# Nanobody recognition of a DUF1488 family protein

The target is a DUF1488 family protein from Notoacmeibacter.

Target sequence: MTVAGQADELLLTETSEGFIFRMEEGGHRMMVTIAWDALITLGAPMDPDRQRQFVRRRIPAFKMIARAPEFKNDRLRGRLRLSRRHMIALADSYD

Starting nanobody, numbered sequentially: QVQLQESGGGLVQPGGSLRLSCAASGTIFSTNWVGWYRQAPGKERELVASINPSNFARYAESVEGRFTISRDNVKNTLYLQMNSLKPEDTAMYYCRDWTTKSWGQGTQVTVSS

Predicted complex (target, then binder):
Amino acid sequence: MTVAGQADELLLTETSEGFIFRMEEGGHRMMVTIAWDALITLGAPMDPDRQRQFVRRRIPAFKMIARAPEFKNDRLRGRLRLSRRHMIALADSYD
Amino acid sequence: QVQLQESGGGLVQPGGSLRLSCAASGTIFSTNWVGWYRQAPGKERELVASINPSNFARYAESVEGRFTISRDNVKNTLYLQMNSLKPEDTAMYYCRDWTTKSWGQGTQVTVSS
């Protein structure tokens, strides 16, 4: 279980919308996209290789965000896109 | 073999503009993650601007609002439009293709008052 979930976390894919990783939620797989503009808001490095590492290190935090109540419908659809808007809203909720 | 050739550098007064070009052969830039670095004397090379395969551009804070990265898919060429140039922009500018792990040879930009 842990190894399979960890393998999904470590497999980042670049797409037109951002980096994608997969996670399991309630026994089902879902895809989480970290949009390119969200990476700017998070202060991710501009260098692609360092940016990939930046995202990889933060997958546990992204999983926690993906489980938040406001994303229930996204989880039911099996797909979630985290954008700049979501990163700004999260930052405003915490100091 | 992938080759990257920069051009368009030169001497310019503060407040002036330059457009750098990076012509590529052996690869197709429109699908690559590409960008511009610069290195001033005595300083480390720094990433100035990048554009990813989705045409999403990023800029260093020091150049945001003044520099624009773009590419021409017909000419297979990457550009850096540099406006409102400052003496601090003086550096050797290098084209980088992260997809092919390639570097250009550089073009000198000198901003002198």

None of these binders was made or assayed; all structures and binding effects are computed.

## 1. Positions 33 and 54

The first mutant changed the nanobody's W to K at position 33 (CDR1) and S to N at position 54 (CDR2). W33 lay against target E14, W36, P48 and Q51, while S54 hydrogen-bonded to the backbone of target S16. Predicted affinity fell, and the starting nanobody remained the working design. No reliable binding mode emerged. Lysine may have been a poor substitute for a broad ring, though the two mutations were not separated.

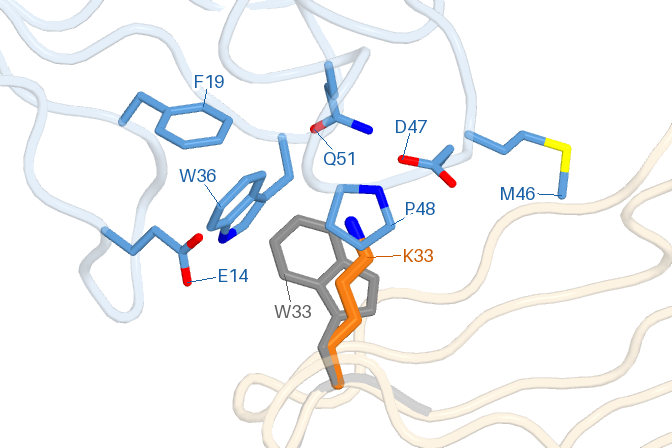
W to K at position 33, overlaid on the earlier pose near target E14, W36, P48 and Q51, with old side chains gray, new ones orange and target residues blue. In every panel, a dashed line is a polar contact in that particular model; the text counts only contacts that most of the models share.

## 2. Positions 52 and 58

Two CDR2 residues changed: N to M at position 52 and R to K at position 58. N52 grazed target W36; R58 rested on target I40 and M46 and hydrogen-bonded to the target's A44 backbone. The pair was expected to reduce affinity, and its placement was uncertain. Lysine kept the charge but lacked arginine's flat guanidinium group, which may have mattered.

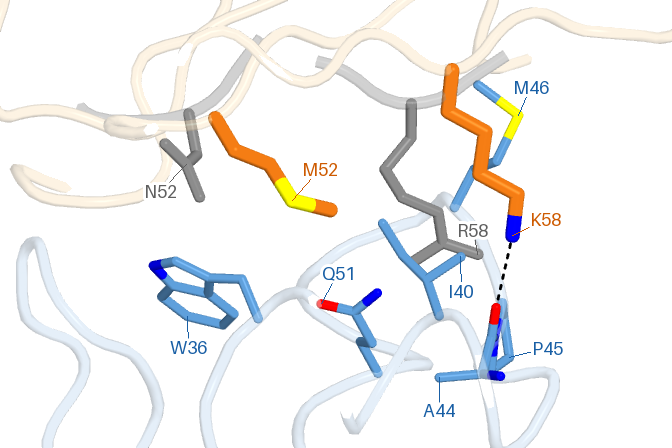
R to K at position 58 and N to M at 52, near target W36, I40 and M46.

## 3. Positions 52 and 58

The same residues, beside target W36 and the I40/M46 patch respectively, became N to I at position 52 and R to Y at position 58. This mutant was inferior by the score and could not be placed reliably. Either the branched isoleucine or the tyrosine could have been responsible.

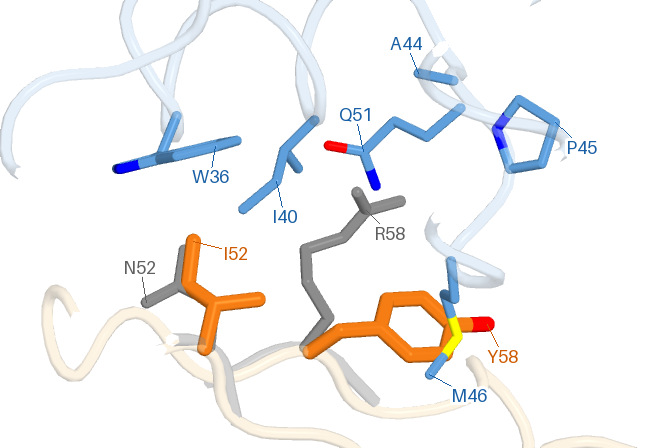
R to Y at position 58 and N to I at 52, overlaid near target W36, I40 and M46.

## 4. Positions 54 and 58

S to D at position 54 and R to D at position 58 replaced the hydrogen-bond partners of target S16 and A44. The mutations were expected to hurt, and the complex was poorly defined. Added negative charge plausibly suited neither the nonpolar patch nor a site bearing target E14, D37 and D47.

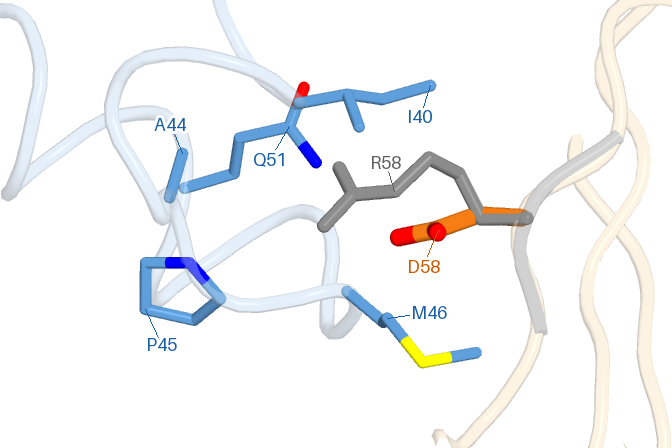
R to D at position 58, overlaid near target I40, A44 and M46.

## 5. Positions 52 and 58

N to K at position 52, at the edge of target W36, accompanied R to Y at position 58, over target I40 and M46. A weaker binder was expected, with no dependable orientation. Tyrosine had now appeared twice, but only alongside a replacement of N52, so its own effect remained unknown.

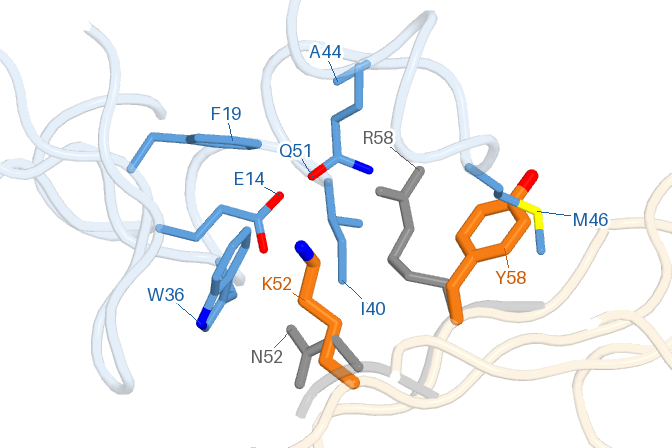
R to Y at position 58 and N to K at 52, overlaid near target E14, W36, I40 and M46.

## 6. Positions 50 and 52

S to D at position 50 and N to F at position 52 altered CDR2 residues that only brushed target M46 and W36, respectively. Predicted affinity dropped, and no clear complex formed in the model. Light contact need not mean spare room, and the larger side chains may have crowded the interface.

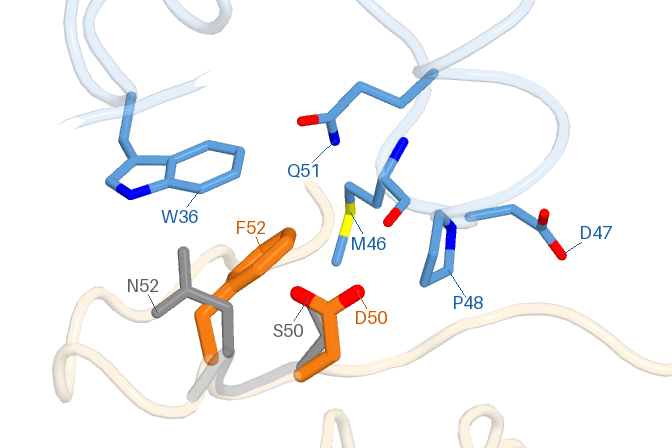
N to F at position 52 and S to D at 50, overlaid near target W36, M46 and D47.

## 7. Positions 58 and 59

This mutant carried R to F at position 58 and Y to F at position 59. R58 contacted target I40, M46 and A44, whereas Y59 only skimmed target M46. The pair was expected to enhance affinity greatly, and the mutant became the working design.

F58 lay against target I40, M46 and now Q51, without the hydrogen bond to A44; F59 remained peripheral. Elsewhere, nanobody S50 gained a hydrogen bond to the target's M46 backbone, W98 in CDR3 settled against target D47, and W33 lost its packing with target W36. An uncharged ring probably suited the nonpolar patch better than arginine, although neither mutation was tried alone.

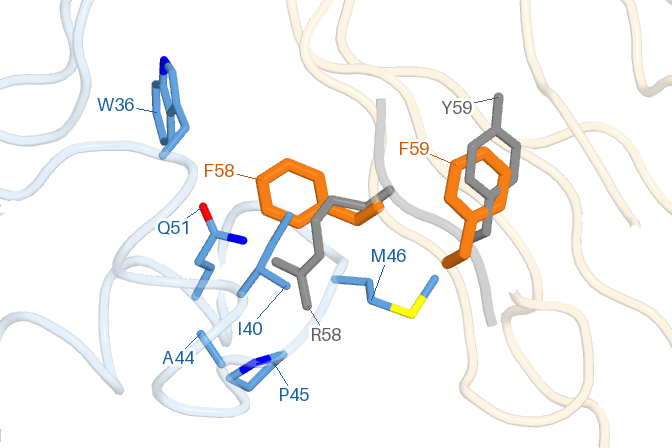
R to F at position 58 and Y to F at 59, near target I40, M46 and Q51.

## 8. Positions 56 and 58

F to M at position 56 was combined with F to R at position 58. F56 in CDR2 covered target W36, D37 and I40, and F58 covered target I40, M46 and Q51. Predicted affinity fell sharply, leaving the binding mode unresolved. Restoring arginine probably undid some of the preceding gain, and flexible methionine may have fitted less well than a ring.

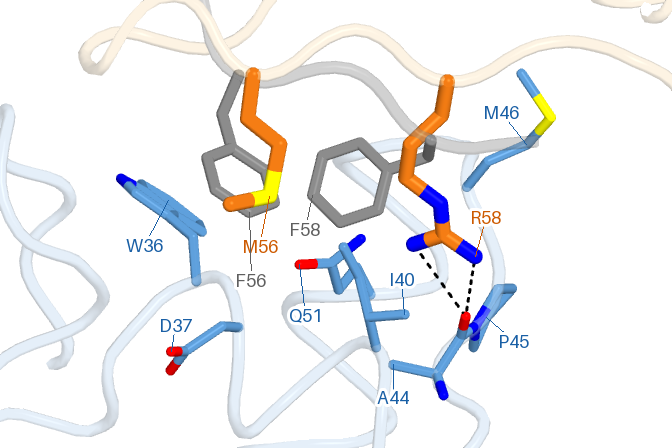
F to R at position 58 and F to M at 56, near target W36, D37, I40 and M46.

## 9. Positions 52 and 59

N to F at position 52 and F to W at position 59 enlarged residues in marginal contact with target W36 and M46. The mutant was far inferior by the score and lacked a trustworthy placement. Extra bulk may have disturbed CDR2, but the sparse original contacts did not explain the loss.

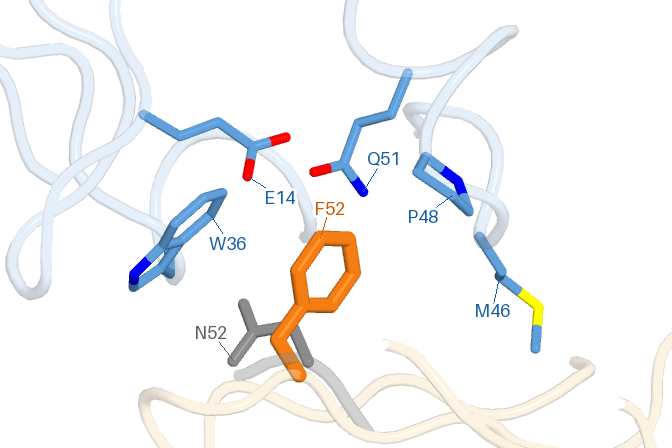
N to F at position 52, overlaid near target E14, W36 and Q51.

## 10. Positions 33 and 50

The mutations were W to F at position 33 and S to F at position 50. W33 met target E14, D47, P48 and Q51; S50 bonded to the target's M46 backbone. A much weaker binder was expected, and its position was uncertain. Phenylalanine offered less surface than tryptophan and could not supply serine's side-chain hydrogen bond, so either change could have contributed.

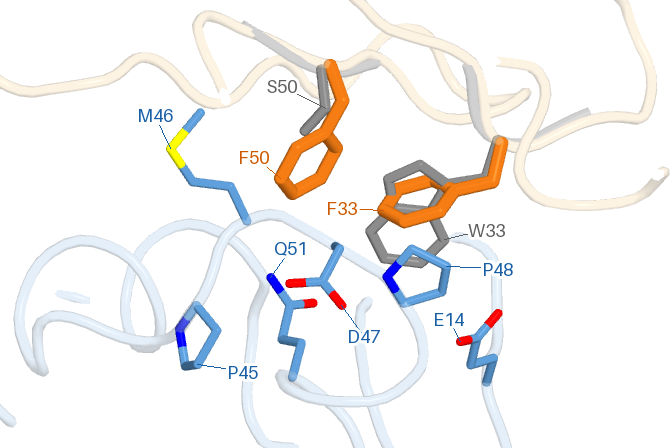
W to F at position 33 and S to F at 50, overlaid near target E14, M46, P48 and Q51.

## 11. Positions 56 and 58

F to L at position 56 and F to L at position 58 replaced both rings along target W36, I40 and M46. This was expected to hurt considerably, and no convincing complex emerged. Since leucine is also nonpolar, size or flatness probably mattered at one or both positions.

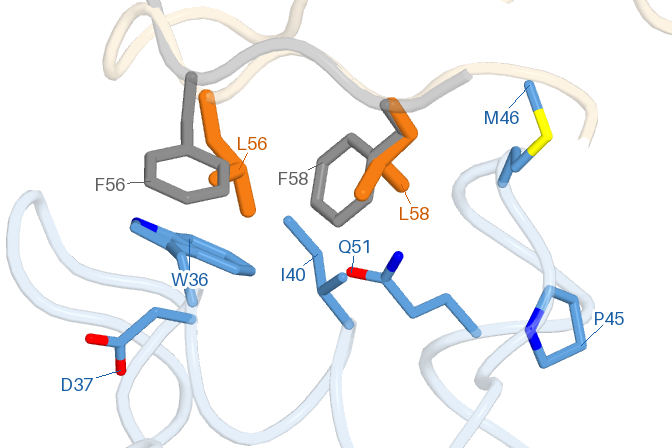
F to L at positions 56 and 58, overlaid near target W36, I40 and M46.

## 12. Positions 50 and 59

S to K at position 50 removed the serine bonded to target M46, while F to W at position 59 enlarged a ring at that residue's fringe. Predicted affinity declined steeply, with no settled orientation. Despite the nearby target D47, lysine may have been too long for this spot; the tryptophan's share was unknown.

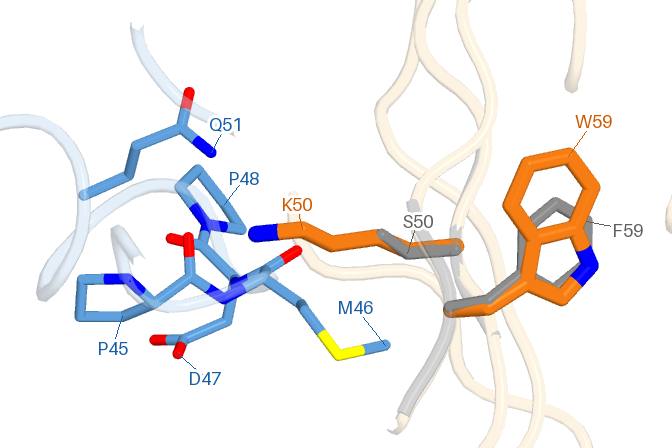
S to K at position 50 and F to W at 59, overlaid near target M46 and D47.

## 13. Positions 52 and 56

N to S at position 52 and F to A at position 56 shortened a residue grazing target W36 and another spanning target W36, D37 and I40. The pair was expected to reduce affinity greatly, and the model could not place the mutant reliably. Losing the ring that covered the target helix was the likelier cause.

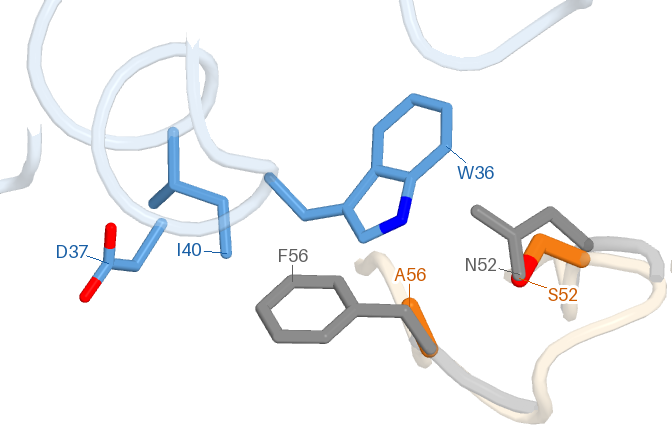
F to A at position 56 and N to S at 52, overlaid near target W36, D37 and I40.

## 14. Positions 58 and 59

F to I at position 58 and F to D at position 59 replaced the ring on target I40, M46 and Q51 and its peripheral neighbor. The mutant was markedly inferior by the score, its binding mode undefined. Isoleucine may have covered the patch poorly, or aspartate may have unsettled CDR2.

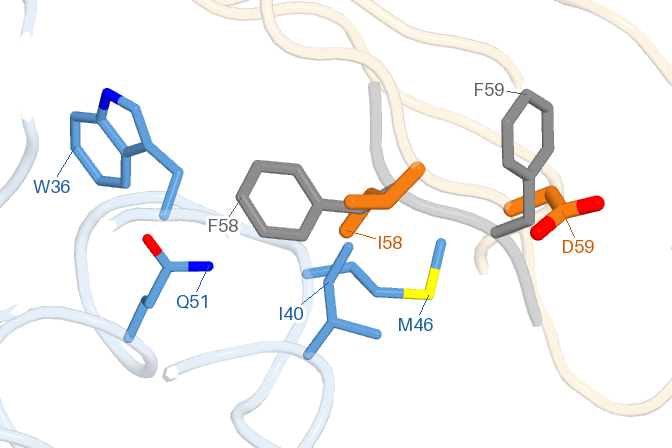
F to I at position 58 and F to D at 59, overlaid near target I40, M46 and Q51.

## 15. Positions 29 and 34

F to L at position 29 and V to L at position 34 changed two CDR1 residues with no persistent target contact. Predicted affinity rose, and this mutant became the working design, retaining F58 and F59. Neither leucine made lasting contact with the target, so the contacts did not explain the gain. Altered packing around nanobody W33 was one possibility.

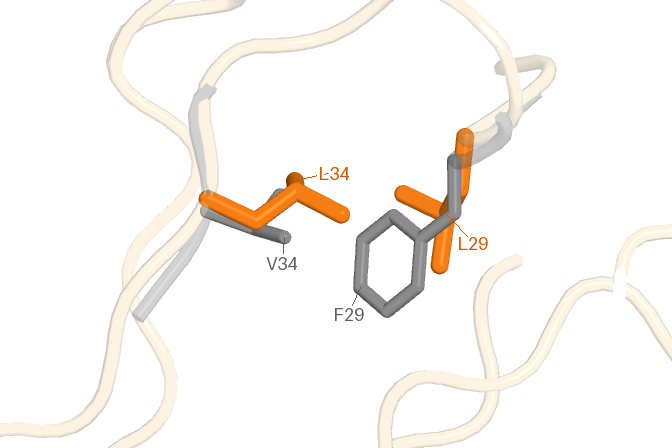
F to L at position 29 and V to L at 34, with no target residue close enough to draw.

## 16. Positions 33 and 52

W to F at position 33 was paired with N to Y at position 52. W33 rested on target E14, P48 and Q51, and N52 lightly met target E14 and W36. A far weaker binder was expected, without a credible placement. Enlarging position 52 apparently could not compensate for the smaller ring, and may itself have been harmful.

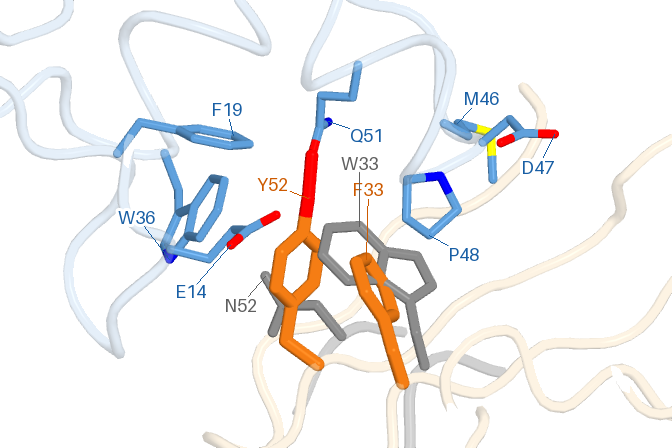
W to F at position 33 and N to Y at 52, near target E14, W36, P48 and Q51.

## 17. Positions 52 and 53

N to L at position 52 and P to L at position 53 altered CDR2 residues that both brushed target E14, with N52 also near target W36. The mutations were expected to hurt badly, and the complex was left unresolved. Asparagine and proline often shape turns, so the loop's conformation may have suffered.

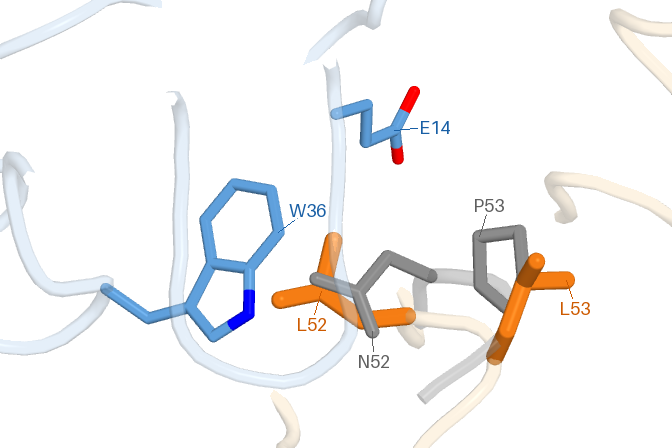
N to L at position 52 and P to L at 53, overlaid near target E14 and W36.

## 18. Positions 50 and 53

S to L at position 50 and P to D at position 53 replaced the serine bonded to target M46 and the proline beside target E14. Predicted affinity fell substantially, and no reliable arrangement was found. Leucine lacked the hydroxyl, while aspartate may have been repelled by the target's glutamate.

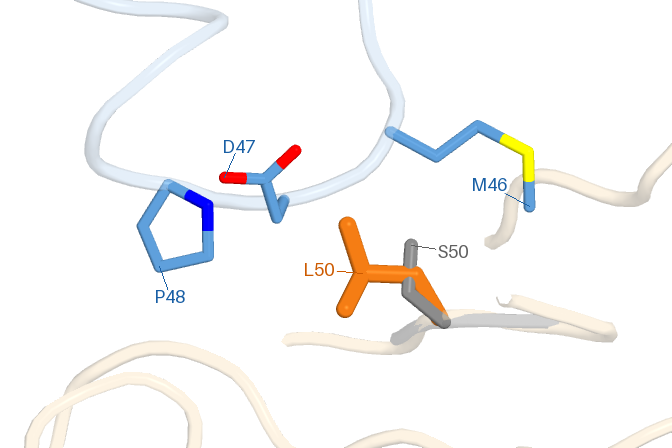
S to L at position 50, overlaid near target M46, D47 and P48.

## 19. Positions 50 and 59

S to D at position 50 and F to P at position 59 changed the hydrogen-bond partner of target M46 and a ring just touching it. The pair was expected to reduce affinity strongly, and the orientation was uncertain. Aspartate near target D47 may have been unfavorable, and proline may have distorted the nanobody's backbone.

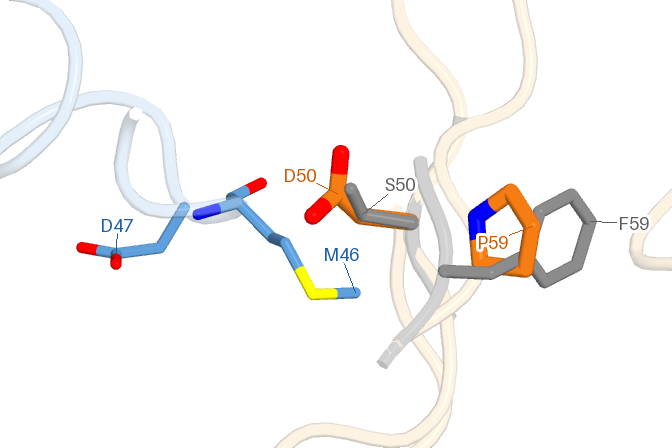
S to D at position 50 and F to P at 59, overlaid near target M46 and D47.

## The final design

The best design was mutant 15, carrying F to L at position 29, V to L at position 34, R to F at position 58 and Y to F at position 59. It was expected to bind far more strongly than the starting nanobody, although its modelled interface was only moderately certain.

Final sequence: QVQLQESGGGLVQPGGSLRLSCAASGTILSTNWLGWYRQAPGKERELVASINPSNFAFFAESVEGRFTISRDNVKNTLYLQMNSLKPEDTAMYYCRDWTTKSWGQGTQVTVSS

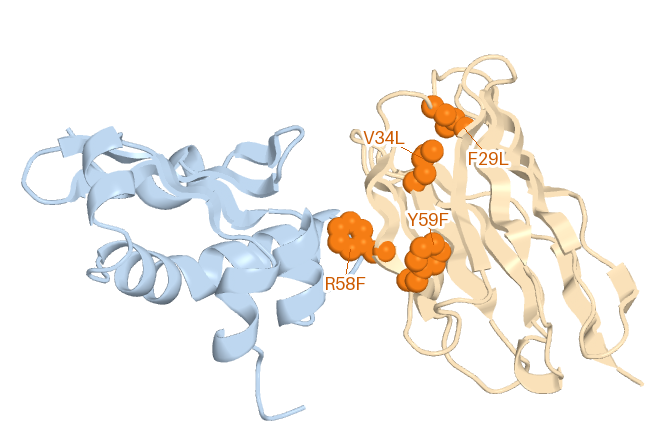
The final complex, with the target pale blue, the nanobody pale orange and side chains differing from the start as orange spheres.

## What the target wants from a binder

The predictions favored aromatic coverage of a largely nonpolar site: nanobody F56 on target W36, D37 and I40, F58 on target I40, M46 and Q51, and W33 on target E14, P48 and Q51. Nanobody W98 lay against target D47 and P48, and framework L47 against target M46 and D47, though neither was varied. Small polar residues completed the interface, with S50 bonding to the target's M46 backbone and S54 resting on target S16.

The predictions also favored keeping nanobody N52 and P53, along with F59 and the leucines at 29 and 34, despite their slight or absent contacts. They disfavored larger or charged residues at position 50, smaller rings or nonaromatic replacements for W33, F56 and F58, and added aspartates in CDR2. Because every mutant carried two mutations, these preferences for individual positions remained inferences.